# Antibody Fv against the ribosomal protein bS6 from Hippea

The target was bS6 from Hippea, a protein of the small ribosomal subunit. The binder was an antibody Fv, one heavy and one light variable domain, with residues numbered sequentially along each chain. None of these designs was made or tested in a laboratory: structures and binding outcomes alike are computed predictions.

Target sequence: MRYYELLYIVRPTMGEDELKAFIEGVAERIKAEGGEILKNEVWQKRSLAYPIKKFKQGYYILVHYKSEADTPKRIEEFLRLKEDVLRFITTYMLKKDIKVYENKKEEDGKSE

Starting design: VH: EVQLEESGPELVRPGTSVKISCKASGYIGDSMILGWVKQRPGHGFEWIGDIIARMEVTTNNEKFRGKAILTADTSSSTAYMQLSSLTSEDSAVYFCARRSSFFSPFDYWGQGTSVTVSS VL: DIVLTQAAFSNPVTLGASASISCRSSKSLDSSSFGTTLYWYLQKPGQSPQLLIYQVSNRVSGAPDRFSGSGSGTDFTLRISRVEAEDVGVYYCAQEFGWFPTFGGGTKLEIK

In silico complex, binder last:
């Protein structure tokens, strides 16, 4: 099991409800491929340096998840098929960022 | 250890362009995230933008739209910033700096490139 | 943009005394997901900035333990105990909420 950071960018023309449903759908696909979602957040709409599929902006979505090593490839294959997705990248999370989730998990267990 | 080496000082005329380079050595991070920051005396630091080189995208400060163009060459671990239509307001020290991940602050900085725009 | 406000000068201090540098944000920097993205940098004369403190209170490796950060919401403080001559420079707070870095105006540490 390893910790991953996924950043993906979707077209800026999604409505608020459509965007929420899309983001949740990606998270559900990560779970279906054996991942555990740690974070799933929209970063602000940002300008792109050059147009991608004729869009000059995009919504940036950041996902932290924990999974087996094969999961990231399957998620990227899924994202590659979505026309609303302009770009994506998956990287390993840094140890300091992983520690934040380990501490949060420990605190949640104590508050029970 | 990460080191960022910027290109040397530039003395340029108004209305021209300049391109500054930033070459990284050591582990720069899987996404190769490099940002650029402007420093003028009395004005502090202004973030210009980041390039996420392996994703081939930038996040830019709107204030610098049309002024600064960020590019990178991942094979040489080098980022570039081109400043266009130079005026005296562009005279500053320009730093490149890296992020080790999307959540990281700028933890390693180049030595700075002085740009002087003179008439 | 989130504005960070610092006084331009600290109160002058003698060597070995304590100094405090304040930073006030125009918006709360608290985040349940990313932690509080408030950082402290030192720029010594003629040098590049160096990161001292990340996420309010965490010292980077190599930062002397006489540097400590505290605060939450909109009010943050860098404290320097036992000030040394090498601590001379300008201290900047910085924030990156929403991946939009902004910097305070800097506070120059003066030694008497």
């Amino acid at each position: 099991m390893r910790y991953y950071e996924l950043l993906y960018i979707v077209r800026p023309t999604m409505g608020e409800d459509e965007l929420k449903a899309f983001i949740e759908g990606v998270a559900e696909r990560i779970k279906a491929e054996g991942g555990e979602i740690l974070k799933n957040e929209v970063w602000q709409k940002r300008s792109l340096a050059y147009p991608i599929k004729k869009f000059k902006q995009g919504y940036y979505i950041l996902v932290h998840y924990k999974s087996e090593a094969d999961t990231p490839k399957r998620i990227e294959e899924f994202l590659r098929l979505k026309e609303d997705v302009l770009r994506f990248i998956t990287t390993y999370m840094l140890k300091k960022d992983i520690k934040v989730y380990e501490n949060k998990k420990e605190e949640d267990g104590k508050s029970e | 250890e990460v080191q960022l080496e910027e290109s040397g000082p530039e003395l340029v005329r108004p209305g021209t362009s300049v391109k500054i380079s930033c070459k990284a050595s050591g582990y720069i991070g899987d996404s190769m995230i490099l940002g650029w920051v402007k420093q003028r005396p009395g004005h502090g630091f202004e973030w210009i933008g980041d390039i996420i080189a392996r994703m081939e995208v930038t996040t830019n400060n709107e204030k610098f739209r049309g002024k600064a163009i960020l590019t990178a060459d991942t094979s040489s671990s080098t980022a570039y910033m081109q400043l266009s239509s130079l005026t005296s307001e562009d005279s500053a020290v320009y730093f490149c700096a890296r992020r080790s991940s999307f959540f990281s602050p700028f933890d390693y900085w180049g030595q700075g490139t002085s740009v002087t725009v003179s008439s | 943009d989130i504005v960070l406000t610092q006084a331009a000068f600290s109160n002058p201090v003698t060597l070995g005394a304590s100094a405090s540098i304040s930073c006030r944000s125009s918006k709360s920097l608290d985040s349940s997901s990313f932690g509080t993205t408030l950082y402290w940098y030192l720029q010594k004369p003629g040098q590049s900035p160096q990161l001292l403190i990340y996420q309010v209170s965490n010292r980077v490796s190599g930062a002397p333990d006489r540097f400590s950060g505290s605060g939450s919401g909109t009010d943050f403080t860098l404290r320097i105990s036992r000030v040394e001559a090498e601590d001379v420079g300008v201290y900047y707070c910085a924030q990156e909420f929403g991946w939009f870095p902004t910097f305070g105006g800097g506070t120059k540490l003066e030694i008497k």

In the starting model, the heavy chain covered a largely nonpolar strand surface. Heavy Met55 and Val57 (CDR-H2) and Phe102 (CDR-H3) lay over target residues including Leu7, Ile9 and Ile89. Around them, heavy Thr58, Thr59, Glu62 and Arg65 met the target's 46–60 stretch, and heavy Ser100 and Ser101 sat by target Leu94. Heavy Phe103 and the light chain's Phe34 and Trp99 gathered around target Trp43, while light Ser33 and Gly98 hydrogen-bonded nearby.

## Step 1: heavy Val57Thr

This edit replaced heavy Val57 in CDR-H2, which packed against target Ile9. The Val57Thr variant was predicted to bind the target worse, so the starting design remained the best design so far. The model gave no trustworthy placement for Thr57. The two side chains are similar in size, so the likely problem was a polar hydroxyl facing a nonpolar neighbor.

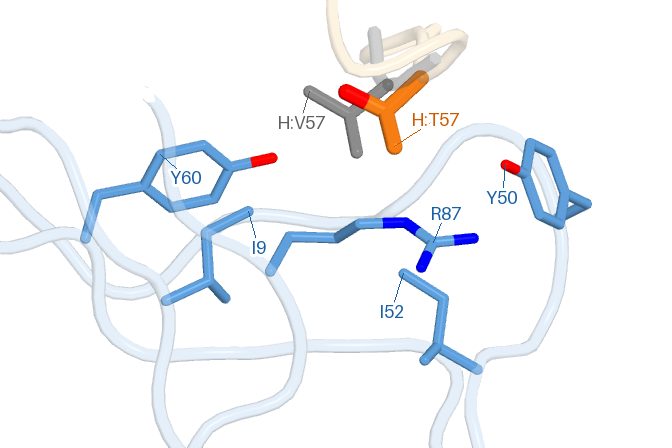
Close-up of heavy Val57Thr, with the old side chain in gray, the new one in orange and target residues, including Ile9 and Arg87, in blue. Throughout, dashed lines are the polar contacts of just the one model drawn; a bond that most other predictions lack is treated as absent in the text.

## Step 2: heavy Phe102Ile

Heavy Phe102 in CDR-H3 packed on target Glu5, Leu7, Leu62 and Ile89, and its backbone hydrogen-bonded to target Glu5. The Phe102Ile variant was modelled as engaging the target less strongly than the best design so far, and the edit was dropped. Where Ile102 would sit was left unresolved. Isoleucine is nonpolar too, but it is smaller and lacks the ring, so it probably filled this patch less well.

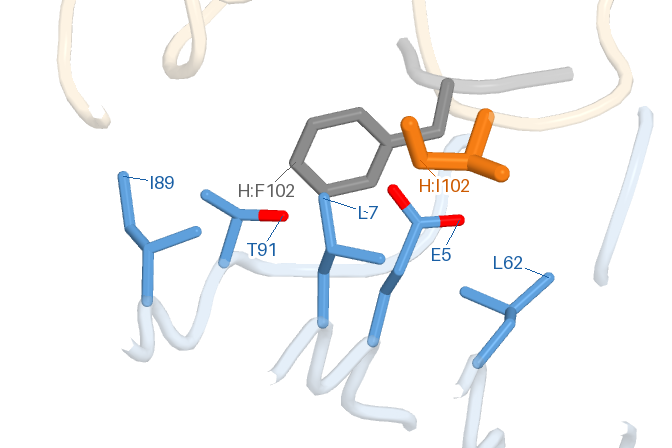
Close-up of heavy Phe102Ile beside target Glu5, Leu7, Leu62, Ile89 and Thr91.

## Step 3: heavy Ser100Lys

Heavy Ser100, also in CDR-H3, made a small contact with target Leu94. Following Ser100Lys, the binder was expected to bind the target more weakly, and Ser100 was kept. No reliable contacts could be assigned to Lys100. A long, charged side chain probably had little to gain beside a leucine.

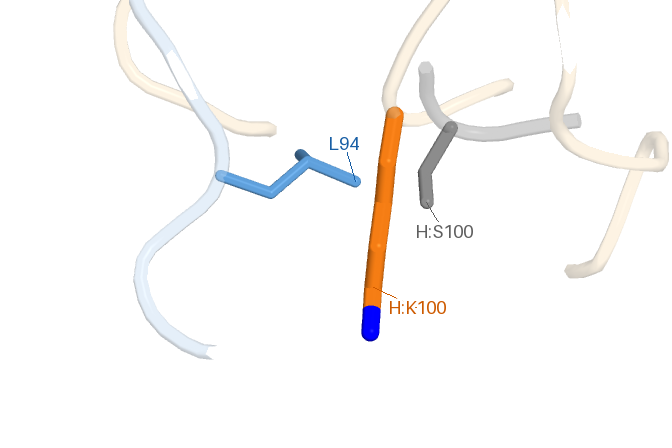
Close-up of heavy Ser100Lys beside target Leu94.

## Step 4: heavy Phe102Lys

This edit returned to heavy Phe102, with its packing on target Glu5, Leu7, Leu62 and Ile89, and put a positive charge there. The variant's affinity for the target was estimated to be lower than that of the best design so far, which stayed unchanged. The model was unsure of Lys102's position. Target Glu5 might seem an attractive partner for lysine, but the mostly nonpolar surroundings probably suited a charge poorly.

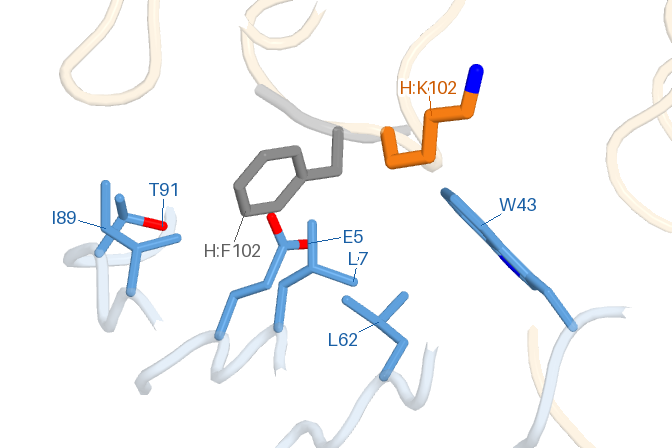
Close-up of heavy Phe102Lys beside target Glu5, Leu7, Trp43, Leu62, Ile89 and Thr91.

## Step 5: heavy Met55Leu

Heavy Met55 in CDR-H2 had broad contacts, packing on target Leu7, Ile9, Arg87, Phe88 and Ile89. Binding after Met55Leu was predicted to be weaker, so methionine stayed. Leu55 had no dependable modelled position. Leucine is equally greasy but shorter, and may not have reached across so wide a patch.

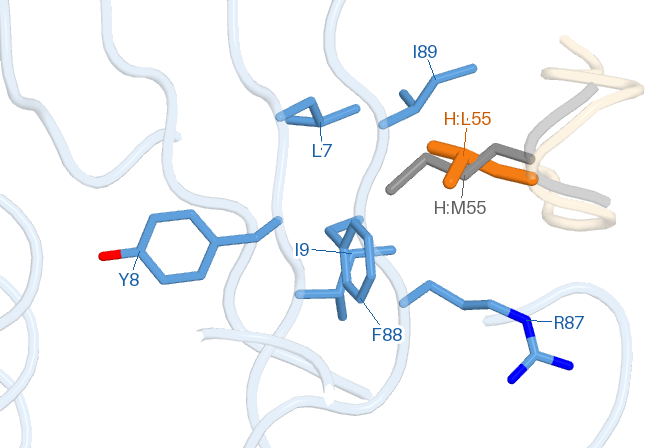
Close-up of heavy Met55Leu beside target Leu7, Ile9, Arg87, Phe88 and Ile89.

## Step 6: heavy Phe102Leu

A third edit at heavy Phe102 tried leucine in place of the ring that packed on target Glu5, Leu7, Leu62 and Ile89. The Phe102Leu variant was predicted to bind the target worse, and it was not carried forward. Leu102's contacts could not be modelled with confidence. Like isoleucine, leucine keeps the nonpolar character but loses the ring and some bulk, which is the likely cost.

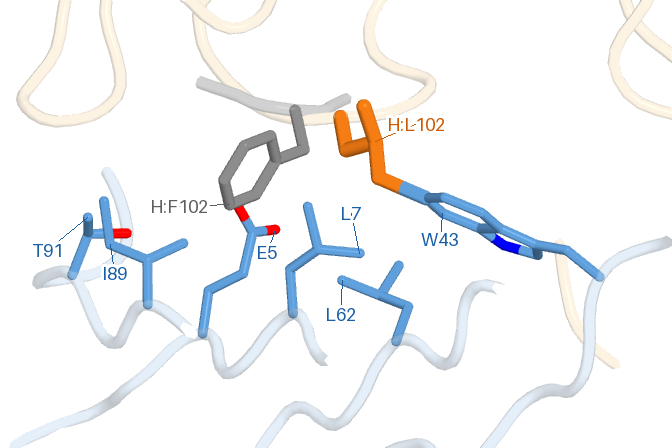
Close-up of heavy Phe102Leu beside target Glu5, Leu7, Trp43, Leu62, Ile89 and Thr91.

## Step 7: heavy Ile52Tyr

Heavy Ile52 in CDR-H2 only grazed target Leu7. The Ile52Tyr variant was modelled as engaging the target less strongly than the best design so far, and Ile52 was retained. The prediction did not settle on a pose for Tyr52. The larger, partly polar tyrosine may have been hard to fit at this spot.

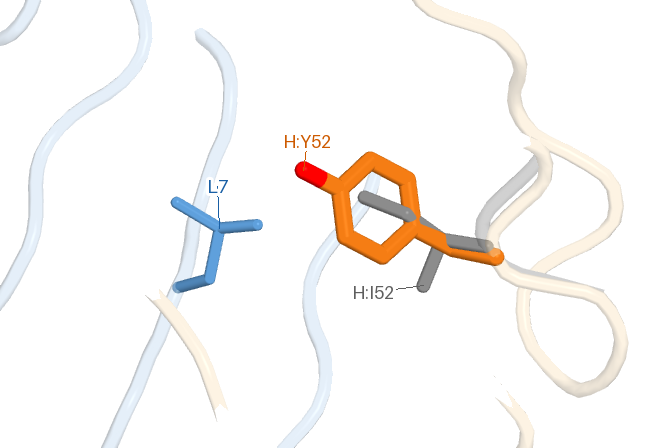
Close-up of heavy Ile52Tyr beside target Leu7, with the variant laid onto the earlier design's pose.

## Step 8: heavy Ser31Glu

Heavy Ser31 in CDR-H1 sat at the edge of the interface, in slight contact with target Ile89 and Thr91. Following Ser31Glu, the binder was expected to bind the target more weakly, and serine stayed. Glu31's location remained uncertain. Neither neighbor offers a positive charge, so the new negative one probably went unpaired.

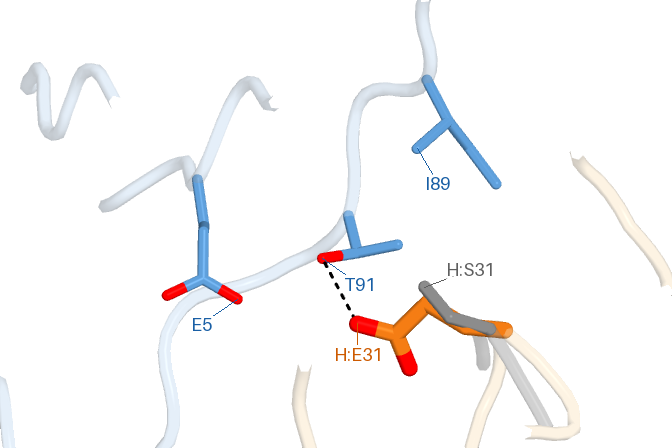
Close-up of heavy Ser31Glu beside target Glu5, Ile89 and Thr91.

## Step 9: heavy Met55Tyr

This edit put an aromatic residue at heavy Met55, which packed on target Leu7, Ile9, Arg87, Phe88 and Ile89. The variant's affinity for the target was estimated to be lower than that of the best design so far, and Met55 was kept. Tyr55 could not be placed with any certainty. Its bulky, rigid ring probably adapted less well to this surface than flexible methionine.

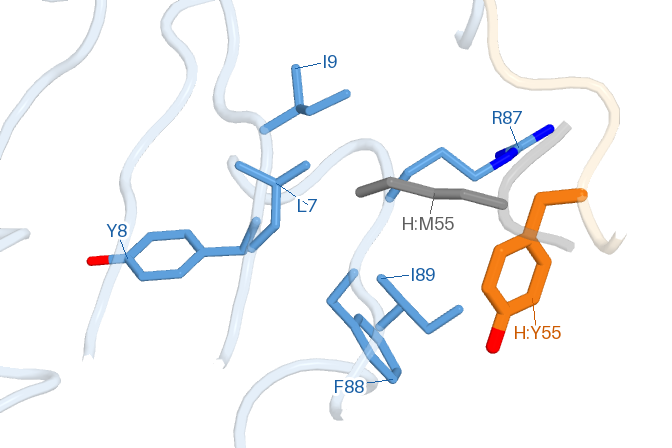
Close-up of heavy Met55Tyr beside target Leu7, Ile9, Arg87, Phe88 and Ile89, with the variant laid onto the earlier design's pose.

## Step 10: heavy Ser101Tyr

Heavy Ser101 in CDR-H3 packed on target Leu94 and hydrogen-bonded to target Asp97. Binding after Ser101Tyr was predicted to be weaker, leaving the best design so far as it was. The model offered no firm contacts for Tyr101. Tyrosine also has a hydroxyl, but its much greater size was probably poorly tolerated.

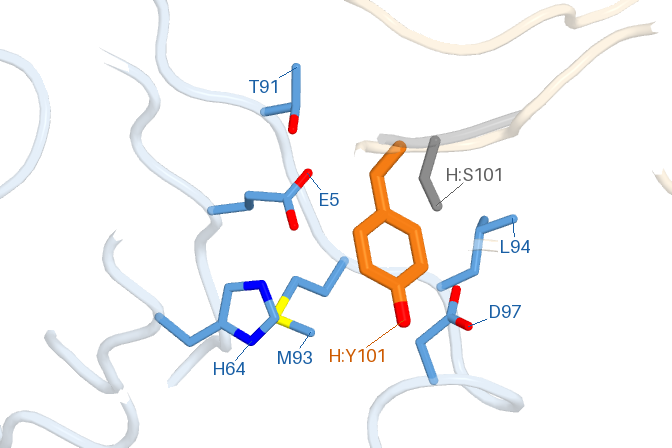
Close-up of heavy Ser101Tyr beside target residues including Glu5, His64, Leu94 and Asp97.

## Step 11: heavy Ser101Thr

A gentler edit at heavy Ser101, the residue touching target Leu94 and Asp97, kept the hydroxyl and added one methyl group. The Ser101Thr variant was predicted to bind the target worse, so serine remained. Thr101's pose was again too uncertain to read. Together with the tyrosine result, this suggests that a hydroxyl is not enough and that small size matters here.

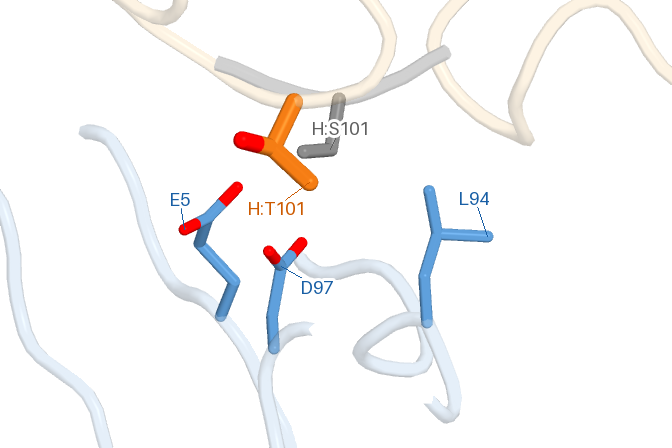
Close-up of heavy Ser101Thr beside target Glu5, Leu94 and Asp97.

## Step 12: heavy Met55Glu

The next edit gave heavy Met55, still packed on target Leu7, Ile9, Arg87, Phe88 and Ile89, a negative charge. The Met55Glu variant was modelled as engaging the target less strongly than the best design so far, and it was set aside. No clear position emerged for Glu55. Target Arg87 could in principle attract glutamate, but the other neighbors are nonpolar and probably made the charge costly.

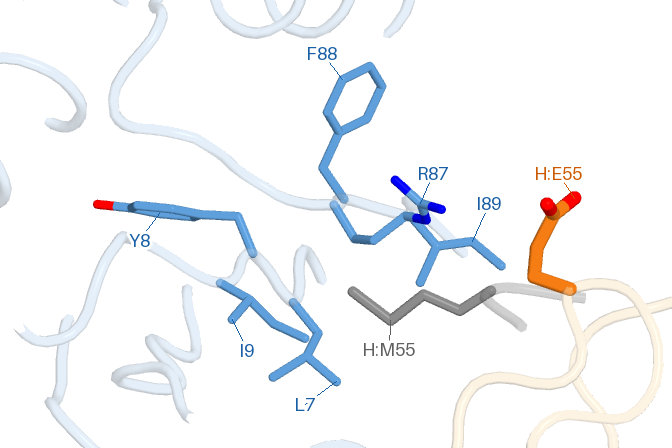
Close-up of heavy Met55Glu beside target Leu7, Ile9, Arg87, Phe88 and Ile89, with the variant laid onto the earlier design's pose.

## Step 13: heavy Thr59Tyr

Heavy Thr59 in CDR-H2 packed on target Arg46 and Tyr60. Following Thr59Tyr, the binder was expected to bind the target more weakly, and Thr59 stayed. Tyr59's contacts were not resolved. The much larger side chain may have crowded these two neighbors.

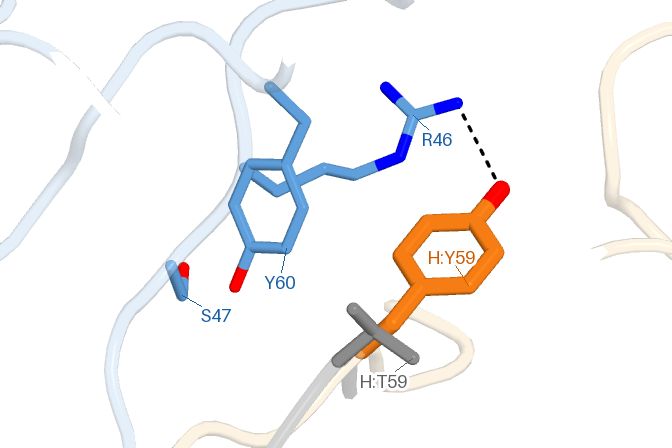
Close-up of heavy Thr59Tyr beside target Arg46, Ser47 and Tyr60.

## Step 14: light Gly98Ala

In the light chain, Gly98 of CDR-L3 made a backbone hydrogen bond to target Arg46. The Gly98Ala variant's affinity for the target was estimated to be lower than that of the best design so far, so glycine was kept. The model could not confidently position Ala98. Even one added methyl group may have restricted a flexible stretch of backbone.

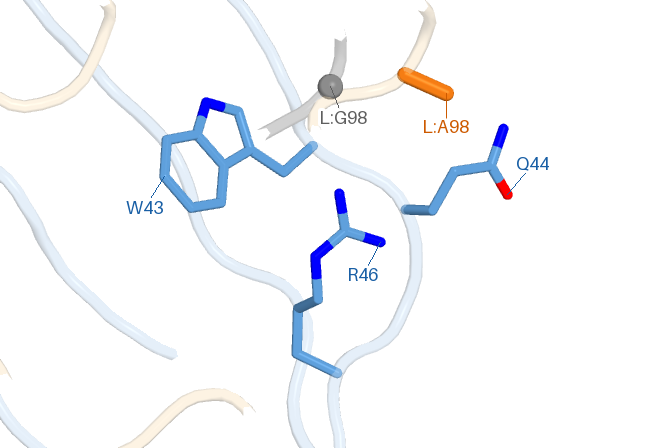
Close-up of light Gly98Ala beside target Trp43, Gln44 and Arg46.

## Step 15: heavy Phe103Lys

Heavy Phe103 in CDR-H3 packed on target Trp43, Leu62 and His64. Binding after Phe103Lys was predicted to be stronger, and this variant became the best design so far. Lys103 kept only the contact with target Trp43. Elsewhere, heavy Thr58 gained a backbone-to-backbone hydrogen bond with target Ala49, and heavy Thr59 gained one to target Tyr60. Heavy Arg65 exchanged its bond to target Ser47 for one to the backbone of target Leu48. A positive charge can interact favorably with an aromatic ring such as Trp43's, which may have helped offset the lost packing.

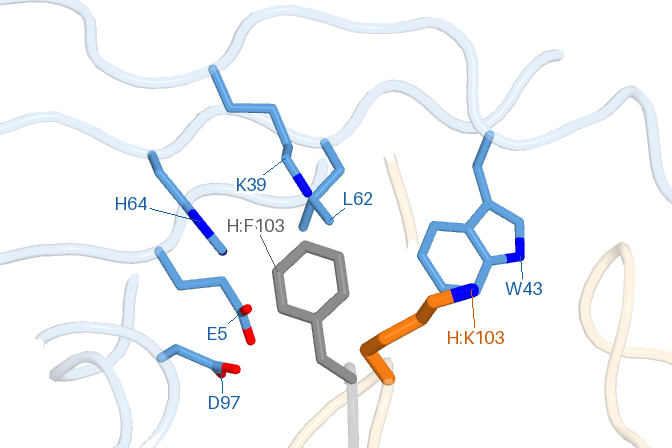
Close-up of heavy Phe103Lys beside target residues including Glu5, Trp43, Leu62, His64 and Asp97.

## Step 16: heavy Ile33Phe

With Lys103 in place, this edit changed heavy Ile33 in CDR-H1, which had no lasting contact with the target. The Ile33Phe variant was predicted to bind the target better, and it became the best design so far, now carrying Phe103Lys + Ile33Phe. Phe33 made no stable target contact in this model either, so the contacts do not explain the gain.

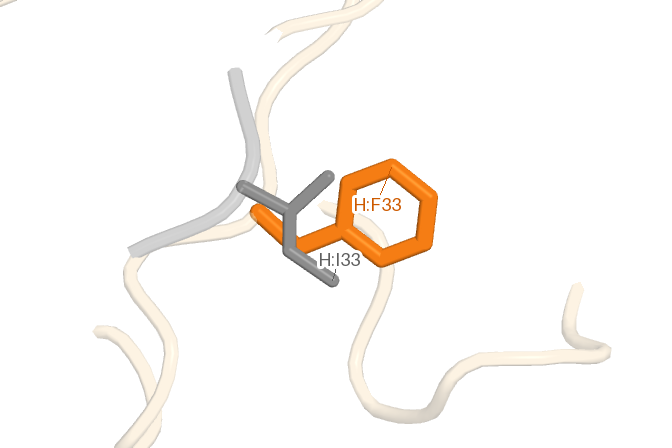
Close-up of heavy Ile33Phe, with no target residue close enough to be drawn.

## Step 17: light Trp99Ser

By this point, light Trp99 in CDR-L3 packed on target Trp43, Arg46 and Tyr60. The Trp99Ser variant was modelled as engaging the target more strongly than the best design so far, and it took over that place. Ser99 itself came only marginally near target Gln44, while light Phe34 gained packing on target Val42. That one new contact hardly accounts for the improvement after so much packing was lost, and the cause remains open.

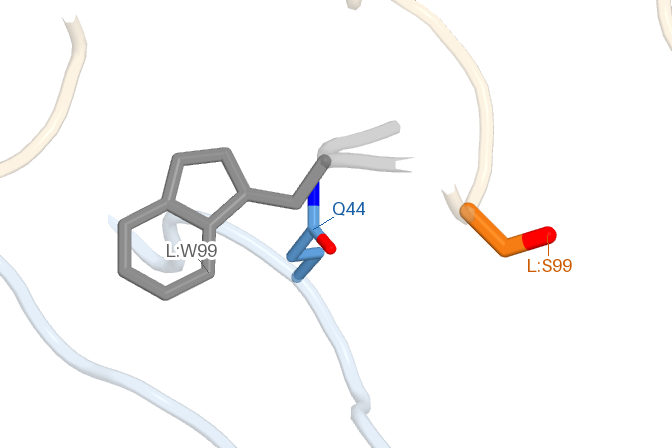
Close-up of light Trp99Ser beside target Gln44, with the old binder laid onto the new pose.

## The final design

The overall best design carried heavy Phe103Lys + heavy Ile33Phe + light Trp99Ser, and was predicted to bind far better than the starting design. Its modelled interface deserves moderate confidence. Heavy Phe33 now packed on target Trp43, and heavy Asp50 formed a salt bridge with target Arg46.

Final design: VH: EVQLEESGPELVRPGTSVKISCKASGYIGDSMFLGWVKQRPGHGFEWIGDIIARMEVTTNNEKFRGKAILTADTSSSTAYMQLSSLTSEDSAVYFCARRSSFKSPFDYWGQGTSVTVSS VL: DIVLTQAAFSNPVTLGASASISCRSSKSLDSSSFGTTLYWYLQKPGQSPQLLIYQVSNRVSGAPDRFSGSGSGTDFTLRISRVEAEDVGVYYCAQEFGSFPTFGGGTKLEIK

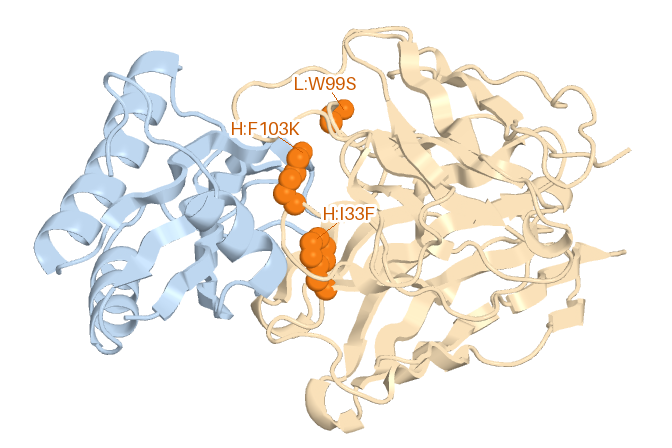
The whole final complex, with the target in pale blue, the binder in pale orange and the side chains that differ from the start as orange spheres.

## What this target wants from a binder

The predictions favor a nonpolar core on the heavy chain, set against target Leu7, Ile9, Leu62 and Ile89. Position 102 favored phenylalanine over isoleucine, leucine and lysine, and position 55 favored methionine over leucine, tyrosine and glutamate. Valine at 57 was preferred to threonine, and isoleucine at 52 to tyrosine.

Around that core, smaller residues did better. Serine at heavy 101, near target Leu94 and Asp97, was favored over both threonine and tyrosine. Serine at heavy 31 and 100, threonine at heavy 59 and glycine at light 98 each beat the single alternative tried. All these comparisons were made in the starting design, so they may not hold fully in the final one.

Near target Trp43, the predictions favor lysine at heavy 103 and, less explicably, phenylalanine at heavy 33 and serine at light 99. The last two were judged only with the earlier gains already present. Light Ser33 and Phe34 kept their contacts with the target throughout but were never varied, so their importance is untested. The predictions advise against placing charge in the nonpolar core, trimming Phe102, or adding bulk at heavy 101. They also caution against judging an edit by its own contacts alone.